The ligand-binding domain of human ephrin type-A receptor 4 poses a mixed chemical problem. At this site, nonpolar side chains lie among acidic and basic ones, so a binder must cover greasy surface without stranding charges away from water.

Target sequence: EVTLLDSRSVQGELGWIASPLEGGWEEVSIMDEKNTPIRTYQVCNVMEPSQNNWLRTDWITREGAQRVYIEIKFTLRDCNSLPGVMGTCKETFNLYYYESDNDKERFIRENQFVKIDTIAADESFTQVDIGDRIMKLNTEIRDVGPLSKKGFYLAFQDVGACIALVSVRVFYKKCPLTVR

Starting minibinder, 94 residues: MSEFKKKLIKILENFIESNEDDAIEKFRKEARELRIIQMHKIIFYPSLVSDKDILFYYAFLRALLGAEGAKLKGKTLEEQKEIVREELEKVKAL

Structure prediction before any mutation:
């Protein structure tokens, strides 16, 4: 596996682009057991109707790979565990990508993004040490391809969930027999 | 009263009482910081957040969206304060 993006390895804040700039996705840092920050993106607007909160990564080179894998570790509150929600609460988010040769796109244009899938929590999870607890996170993997441009952007759309994205990792697979 | 409710009421009252040029900017900054803290607790520490605190958080989101959004845009400071006073009364009633 060759890593193209790892949100847990970035120096400093992630600083991904959110739309809206405030009131939607927010970067929240938590400390792991080694006092190293984990940069997460969180949103919890479950009572508010008509939510359309977008979060876009920085540009990701594909490094010539035709197929990439997107691993997302996240947690959410079940809507049944929240008081007062009346059909506005969601338990999913949407994952998108946009291929681009331009590594300096300055904003989010929703109509350029192609939907990969709607991501829901299921029984797949990973334990992650976050300093003051070990937590179980949902883990979902999706792949996209064939890719043809130099790179791409990923985007996460929230429409009313109470959710944290804790880890986003993008990688491609090398064939062991081709290493020679 | 919970620490979250106390802080929320304080932020709303400070805005209502301020005549400073940067009153709305200070309100938005304080509200954003409080939202981040409480949202993180709701997501990661559910056993530490009561249903009552979540209901206060909903009232707070309504106030935060007002501060960012169309409810307060293009209005005088006194009109903005009246909108926030209405939200404060809702929070106190919880």
């Amino acid at each position: 596996e060759v890593t193209l993006l790892d949100s847990r390895s970035v120096q400093g804040e992630l600083g991904w682009i959110a739309s809206p700039l405030e009131g939607g996705w927010e970067e929240v840092s938590i400390m792991d057991e080694k006092n190293t920050p984990i940069r997460t993106y969180q949103v919890c607007n479950v009572m508010e109707p008509s939510q359309n909160n977008w979060l876009r990564t920085d540009w990701i080179t594909r490094e010539g790979a035709q197929r990439v894998y997107i691993e997302i570790k996240f947690t959410l509150r079940d809507c049944n565990s929240l008081p007062g929600v009346m059909g506005t609460c969601k338990e999913t988010f949407n994952l998108y990508y946009y291929e681009s040769d331009n590594d300096k796109e300055r904003f989010i244009r929703e109509n350029q993004f192609v939907k990969i899938d709607t991501i829901a929590a299921d029984e797949s999870f990973t334990q992650v040490d976050i300093g003051d607890r070990i937590m179980k996170l949902n883990t979902e993997i999706r792949d996209v391809g064939p890719l043809s441009k130099k790179g791409f952007y990923l985007a996460f759309q929230d429409v009313g969930a109470c959710i944290a994205l804790v880890s986003v990792r993008v990688f491609y697979k090398k064939c062991p027999l081709t290493v020679r | 009263m919970s620490e979250f409710k106390k802080k929320l009421i304080k932020i709303l009252e400070n805005f209502i009482e301020s005549n400073e040029d940067d009153a709305i900017e200070k309100f938005r900054k304080e509200a954003r910081e409080l939202r981040i803290i409480q949202m993180h607790k709701i997501i990661f520490y559910p056993s530490l957040v009561s249903d009552k605190d979540i209901l206060f958080y909903y009232a707070f989101l309504r106030a935060l969206l007002g501060a960012e959004g169309a409810k307060l845009k293009g209005k005088t400071l006194e009109e903005q304060k009246e909108i926030v006073r209405e939200e404060l009364e809702k929070v106190k009633a919880l």

All structures and binding outcomes here are computed, not measured. Each variant is built from, and compared with, the best design so far. Residues belong to the binder unless marked as the target's.

## Variant 1

Up, down or flat: how do F27->L, R35->Y and E68->D affect binding?

Prediction: Down, so the starting design stays. On helix 2, Y35 keeps arginine's hydrogen bonds to the backbone of target G23 and G24, but loses the salt bridge to target E26 and the hydrogen bond to target N45. Those losses may matter, though positions 27 and 68, without steady target contacts, could act indirectly.

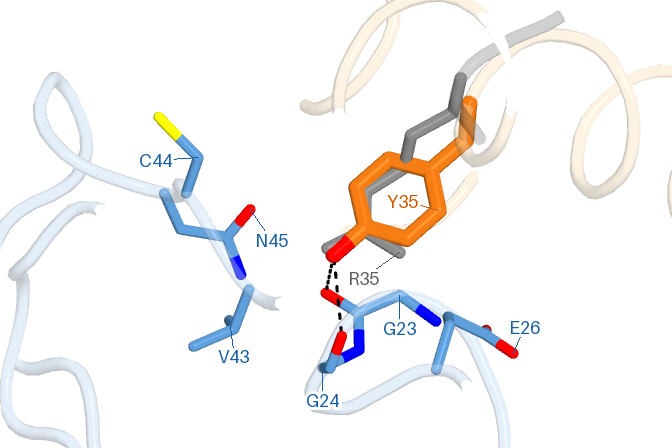
R35->Y near target G23, G24, E26 and N45, with the old side chain gray, the new one orange and target residues blue. The close-ups each come from a single predicted structure, whose polar contacts are dashed; the description keeps to bonds found in a majority of the models.

## Variant 2

After I42->S and P46->Y, how well does this binder bind?

Prediction: Probably far less well, and both are dropped. Previously, the I42 backbone hydrogen-bonds to target R77 while P46 rests against it. The variant cannot be placed reliably. Losing a rigid proline may unsettle the loop after helix 2.

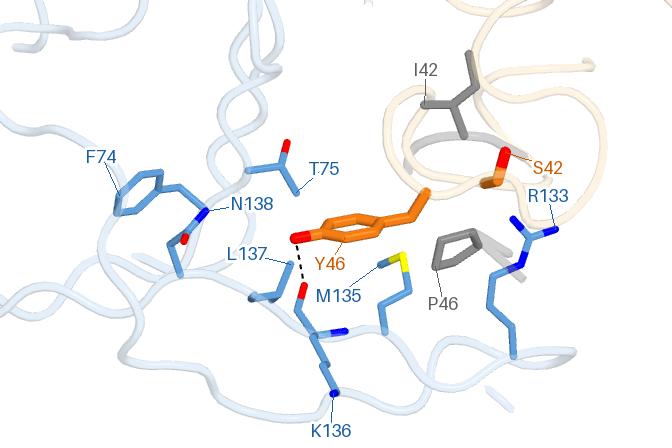
P46->Y and I42->S near target T75, R133 and M135, with the old binder laid onto the new pose.

## Variant 3

What would you expect from I43->L and L65->N?

Prediction: Expect roughly unchanged binding, so neither is kept. Leucine retains isoleucine's contacts with target Q42, C162 and I163 while losing target A164, suggesting that a similar aliphatic side chain fits. Position 65 only grazes target E48 either way.

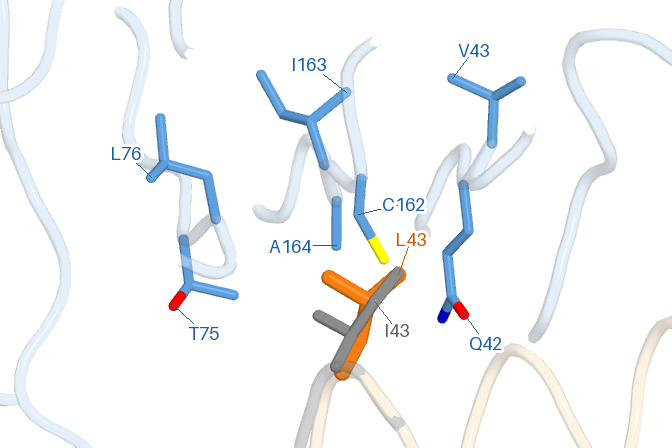
I43->L among target Q42, C162, I163 and A164.

## Variant 4

Do R28->W, P46->D and Y57->R tend to improve or spoil binding?

Prediction: They tend to spoil it badly and are discarded. D46 replaces proline's contact with target R77 with a salt bridge and a backbone hydrogen bond. However, W28 loses the salt bridge to target E22, R57 loses tyrosine's hydrogen bond to the target C44 backbone, and the binder shifts. The new charge pair apparently cannot compensate.

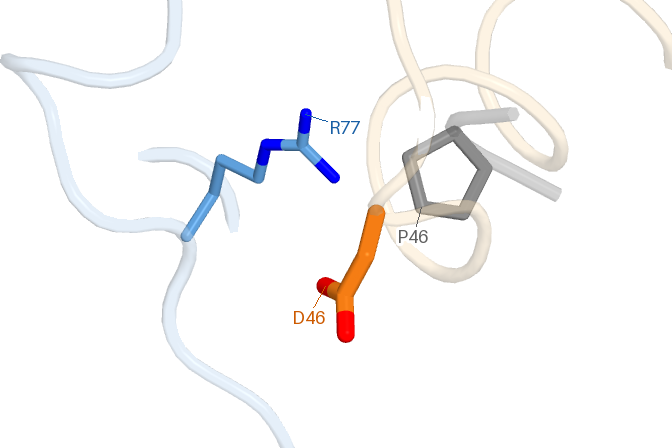
P46->D beside target R77.

## Variant 5

Could R35->K, Y58->G and E68->V cost the binder some grip?

Prediction: Yes, the modelled grip loosens, and the starting design stays. K35 still pairs with target E26 but loses the hydrogen bond to target N45. Glycine removes the ring lying against target V46 and M47, along with its hydrogen bond to the target P83 backbone. V68 just brushes target E22. No single substitution can be blamed.

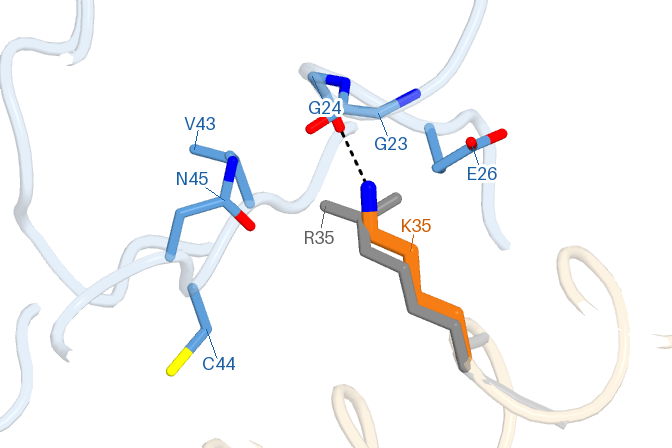
R35->K near target G23, G24, E26 and N45.

## Variant 6

How does a variant with L8->A, R35->K and L61->H compare with the best design so far?

Prediction: It probably outperforms it, and all three carry forward. On helix 3, H61 settles against target M47 and E48, where leucine hardly reached the surface. A polar ring plausibly suits this partly charged patch. K35 gives up arginine's polar network and only skims target N45, so that network seems dispensable here. Position 8 has no steady target contact.

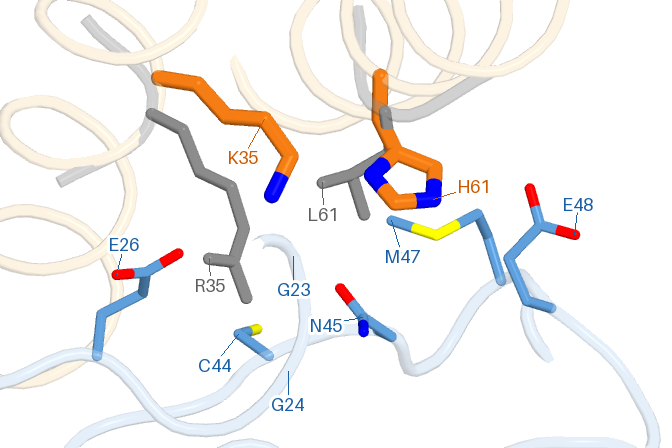
R35->K and L61->H near target E26, N45, M47 and E48.

## Variant 7

Up, down or flat: where do R28->N and R32->K take binding?

Prediction: Down, so both arginines stay. Short, neutral N28 loses the salt bridge to target E22. K32 preserves the bridges to target E22 and E26, but no longer lies snugly against the former. This acidic patch seems to prefer long, positive side chains.

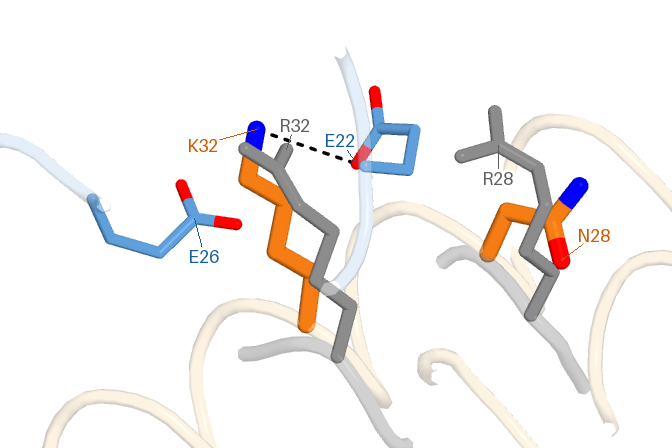
R32->K and R28->N with target E22 and E26.

## Variant 8

After S47->E and Y58->G, how well does the binder hold?

Prediction: Probably slightly better, and both are kept. Loop residue S47 had no steady partner, whereas E47 forms a salt bridge with target R133. This may offset losing tyrosine's contacts with target V46, M47, P83 and V85. L55 also gains contact with target M47.

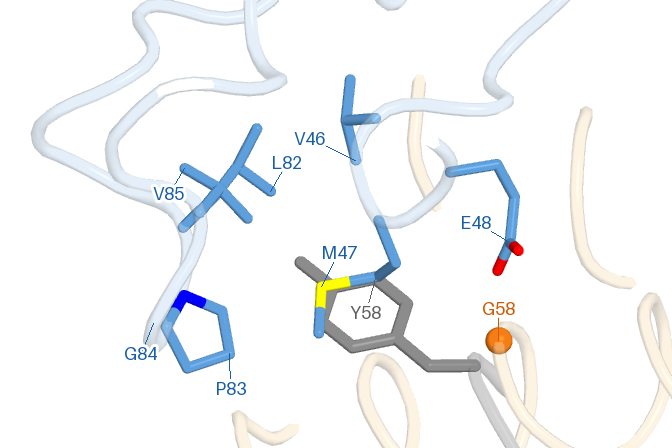
Y58->G near target V46, M47, P83 and V85.

## Variant 9

What would you expect if I36->V, L65->V and E68->V were applied?

Prediction: Expect about the same binding, so the set is not adopted. V36 touches target E26 as isoleucine did. V68 replaces a negative charge near target E22 with a neutral contact, but V65 draws back from target G23 and R32 loses its bridge to target E22. Gains and losses may cancel.

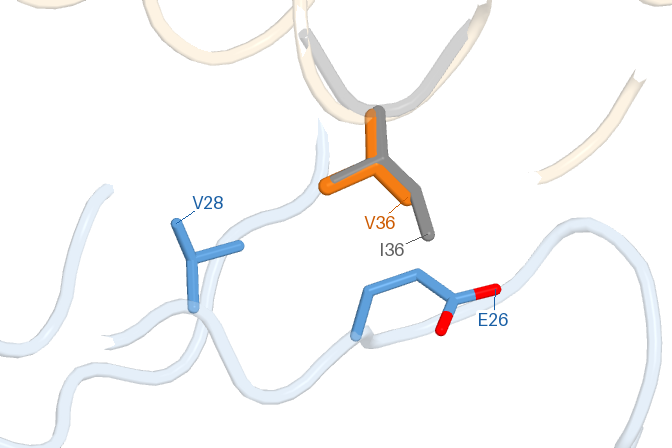
I36->V beside target E26 and V28.

## Variant 10

Are I43->F, Y45->D and E87->I likely to help or harm binding?

Prediction: They likely harm it greatly, and none is kept. The larger F43 additionally reaches target R77 and A164, but neighbouring F44 loses target Q42 and T75, suggesting crowding. D45 pairs with target R133, yet forfeits tyrosine's hydrogen bond to target D132, which it may repel. Position 87 has no steady target contact.

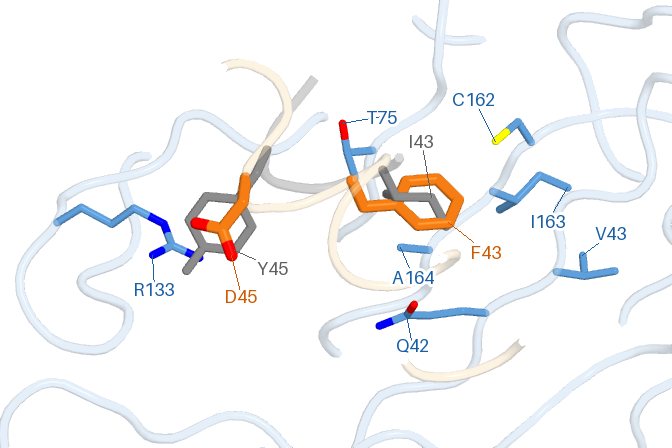
I43->F and Y45->D near target Q42, T75, R133 and C162.

## Variant 11

Could K35->L, I43->N and F44->H loosen the binder's grip?

Prediction: Yes, the computed grip loosens sharply, and the set is rejected. No dependable bound arrangement emerges. Beforehand, K35 scarcely meets the target, I43 sits against target C162 and I163, and F44 covers a patch including target I130, M135 and V166. Polar replacements probably suit this greasy surface poorly.

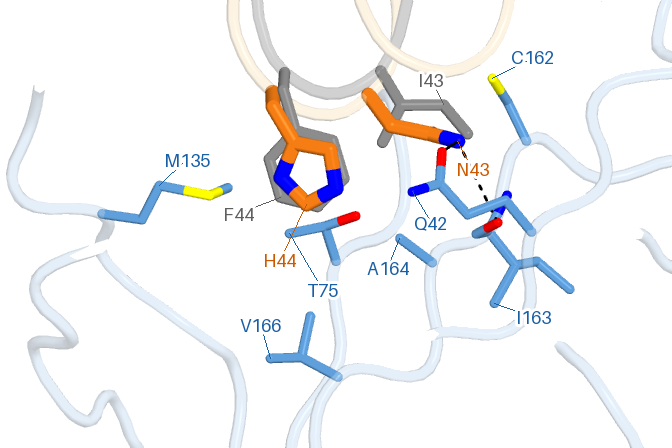
F44->H and I43->N among target Q42, M135, C162, I163 and V166.

## Variant 12

How do I36->V, F56->I and E68->V fare against the best design so far?

Prediction: They probably outperform it slightly and carry forward. V36 retains contact with target E26, and position 56 has no steady partner before or after. V68 removes a like charge near target E22, plausibly easing repulsion. Unlike in variant 9, R32 keeps its bridge to that glutamate, and it adds a hydrogen bond to the target L21 backbone.

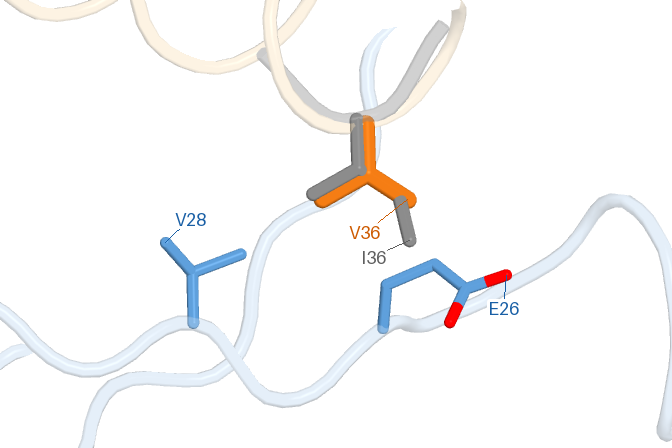
I36->V with target E26 and V28.

## Variant 13

Up, down or flat: what follows from R32->F and M39->Q?

Prediction: Far down, so neither is kept. F32 touches target E22 and G23 but cannot replace arginine's salt bridges to target E22 and E26. Q39 hydrogen-bonds to the backbone of target Q42 and C44 while losing methionine's contact with target E26. Those bonds may not repay the cost of burying an amide.

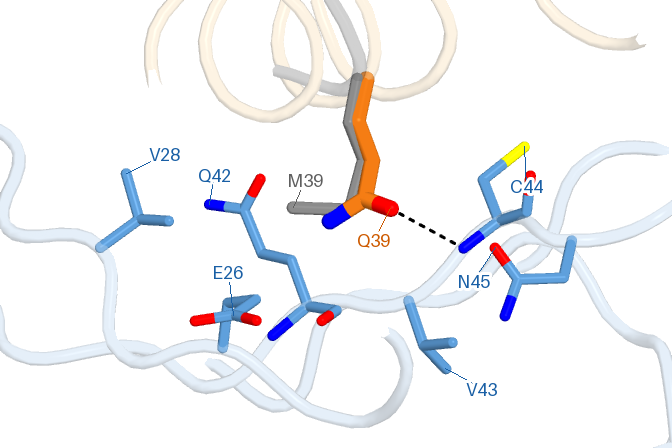
M39->Q near target E26, Q42, V43 and C44.

## Variant 14

After F44->L, P46->W and D51->Q, how well does this binder bind?

Prediction: Probably far less well, and all are dropped. L44 meets only target I30 and Q42, abandoning most of phenylalanine's patch and the backbone hydrogen bond to target R133. W46 leans on target R77 and D78, where proline made little contact, and Q51 extends from target P83 to G84. These additions apparently cannot replace the ring at 44.

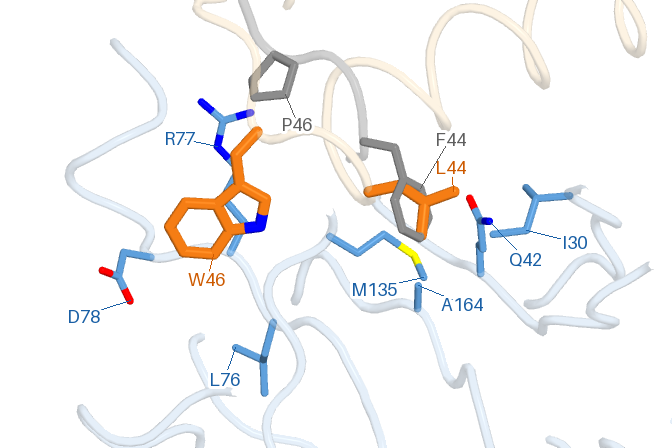
F44->L and P46->W near target I30, Q42, R77, D78 and M135.

## What this target wants

Variant 12 is the overall best, predicted to bind far better than the start. It carries L8->A, R35->K, I36->V, S47->E, F56->I, Y58->G, L61->H and E68->V. These include every substitution from the unfavorable variant 5, a reminder that each outcome belongs to a whole combination.

Final sequence: MSEFKKKAIKILENFIESNEDDAIEKFRKEARELKVIQMHKIIFYPELVSDKDILIYGAFHRALLGAVGAKLKGKTLEEQKEIVREELEKVKAL

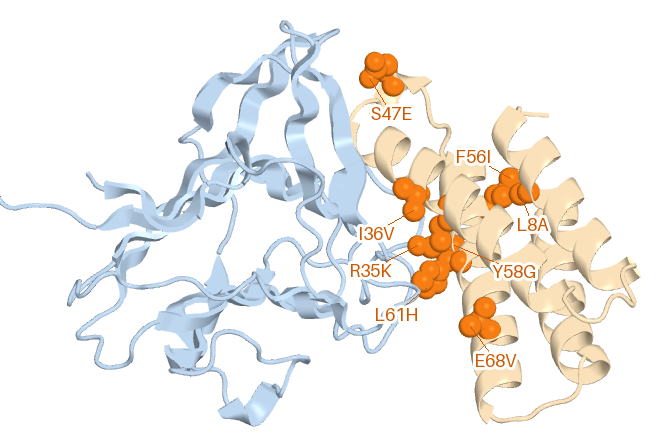
The final complex, with the target pale blue, the binder pale orange and side chains that differ from the start as orange spheres.

The predictions favor a nonpolar center on helix 2: methionine at 39, isoleucine or leucine at 43, and phenylalanine at 44 against target M135, A164 and V166. Around it, they favor arginines at 28 and 32 facing the acidic patch of target E22 and E26, tyrosine at 45 beside target D132, and glutamate at 47 opposite target R133. On helix 3, they lean toward histidine at 61 by target E48 and a neutral residue at 68.

They disfavor combinations that make the center polar, put a bulky ring at 43, shrink F44, replace P46, or remove the arginines at 28 and 32.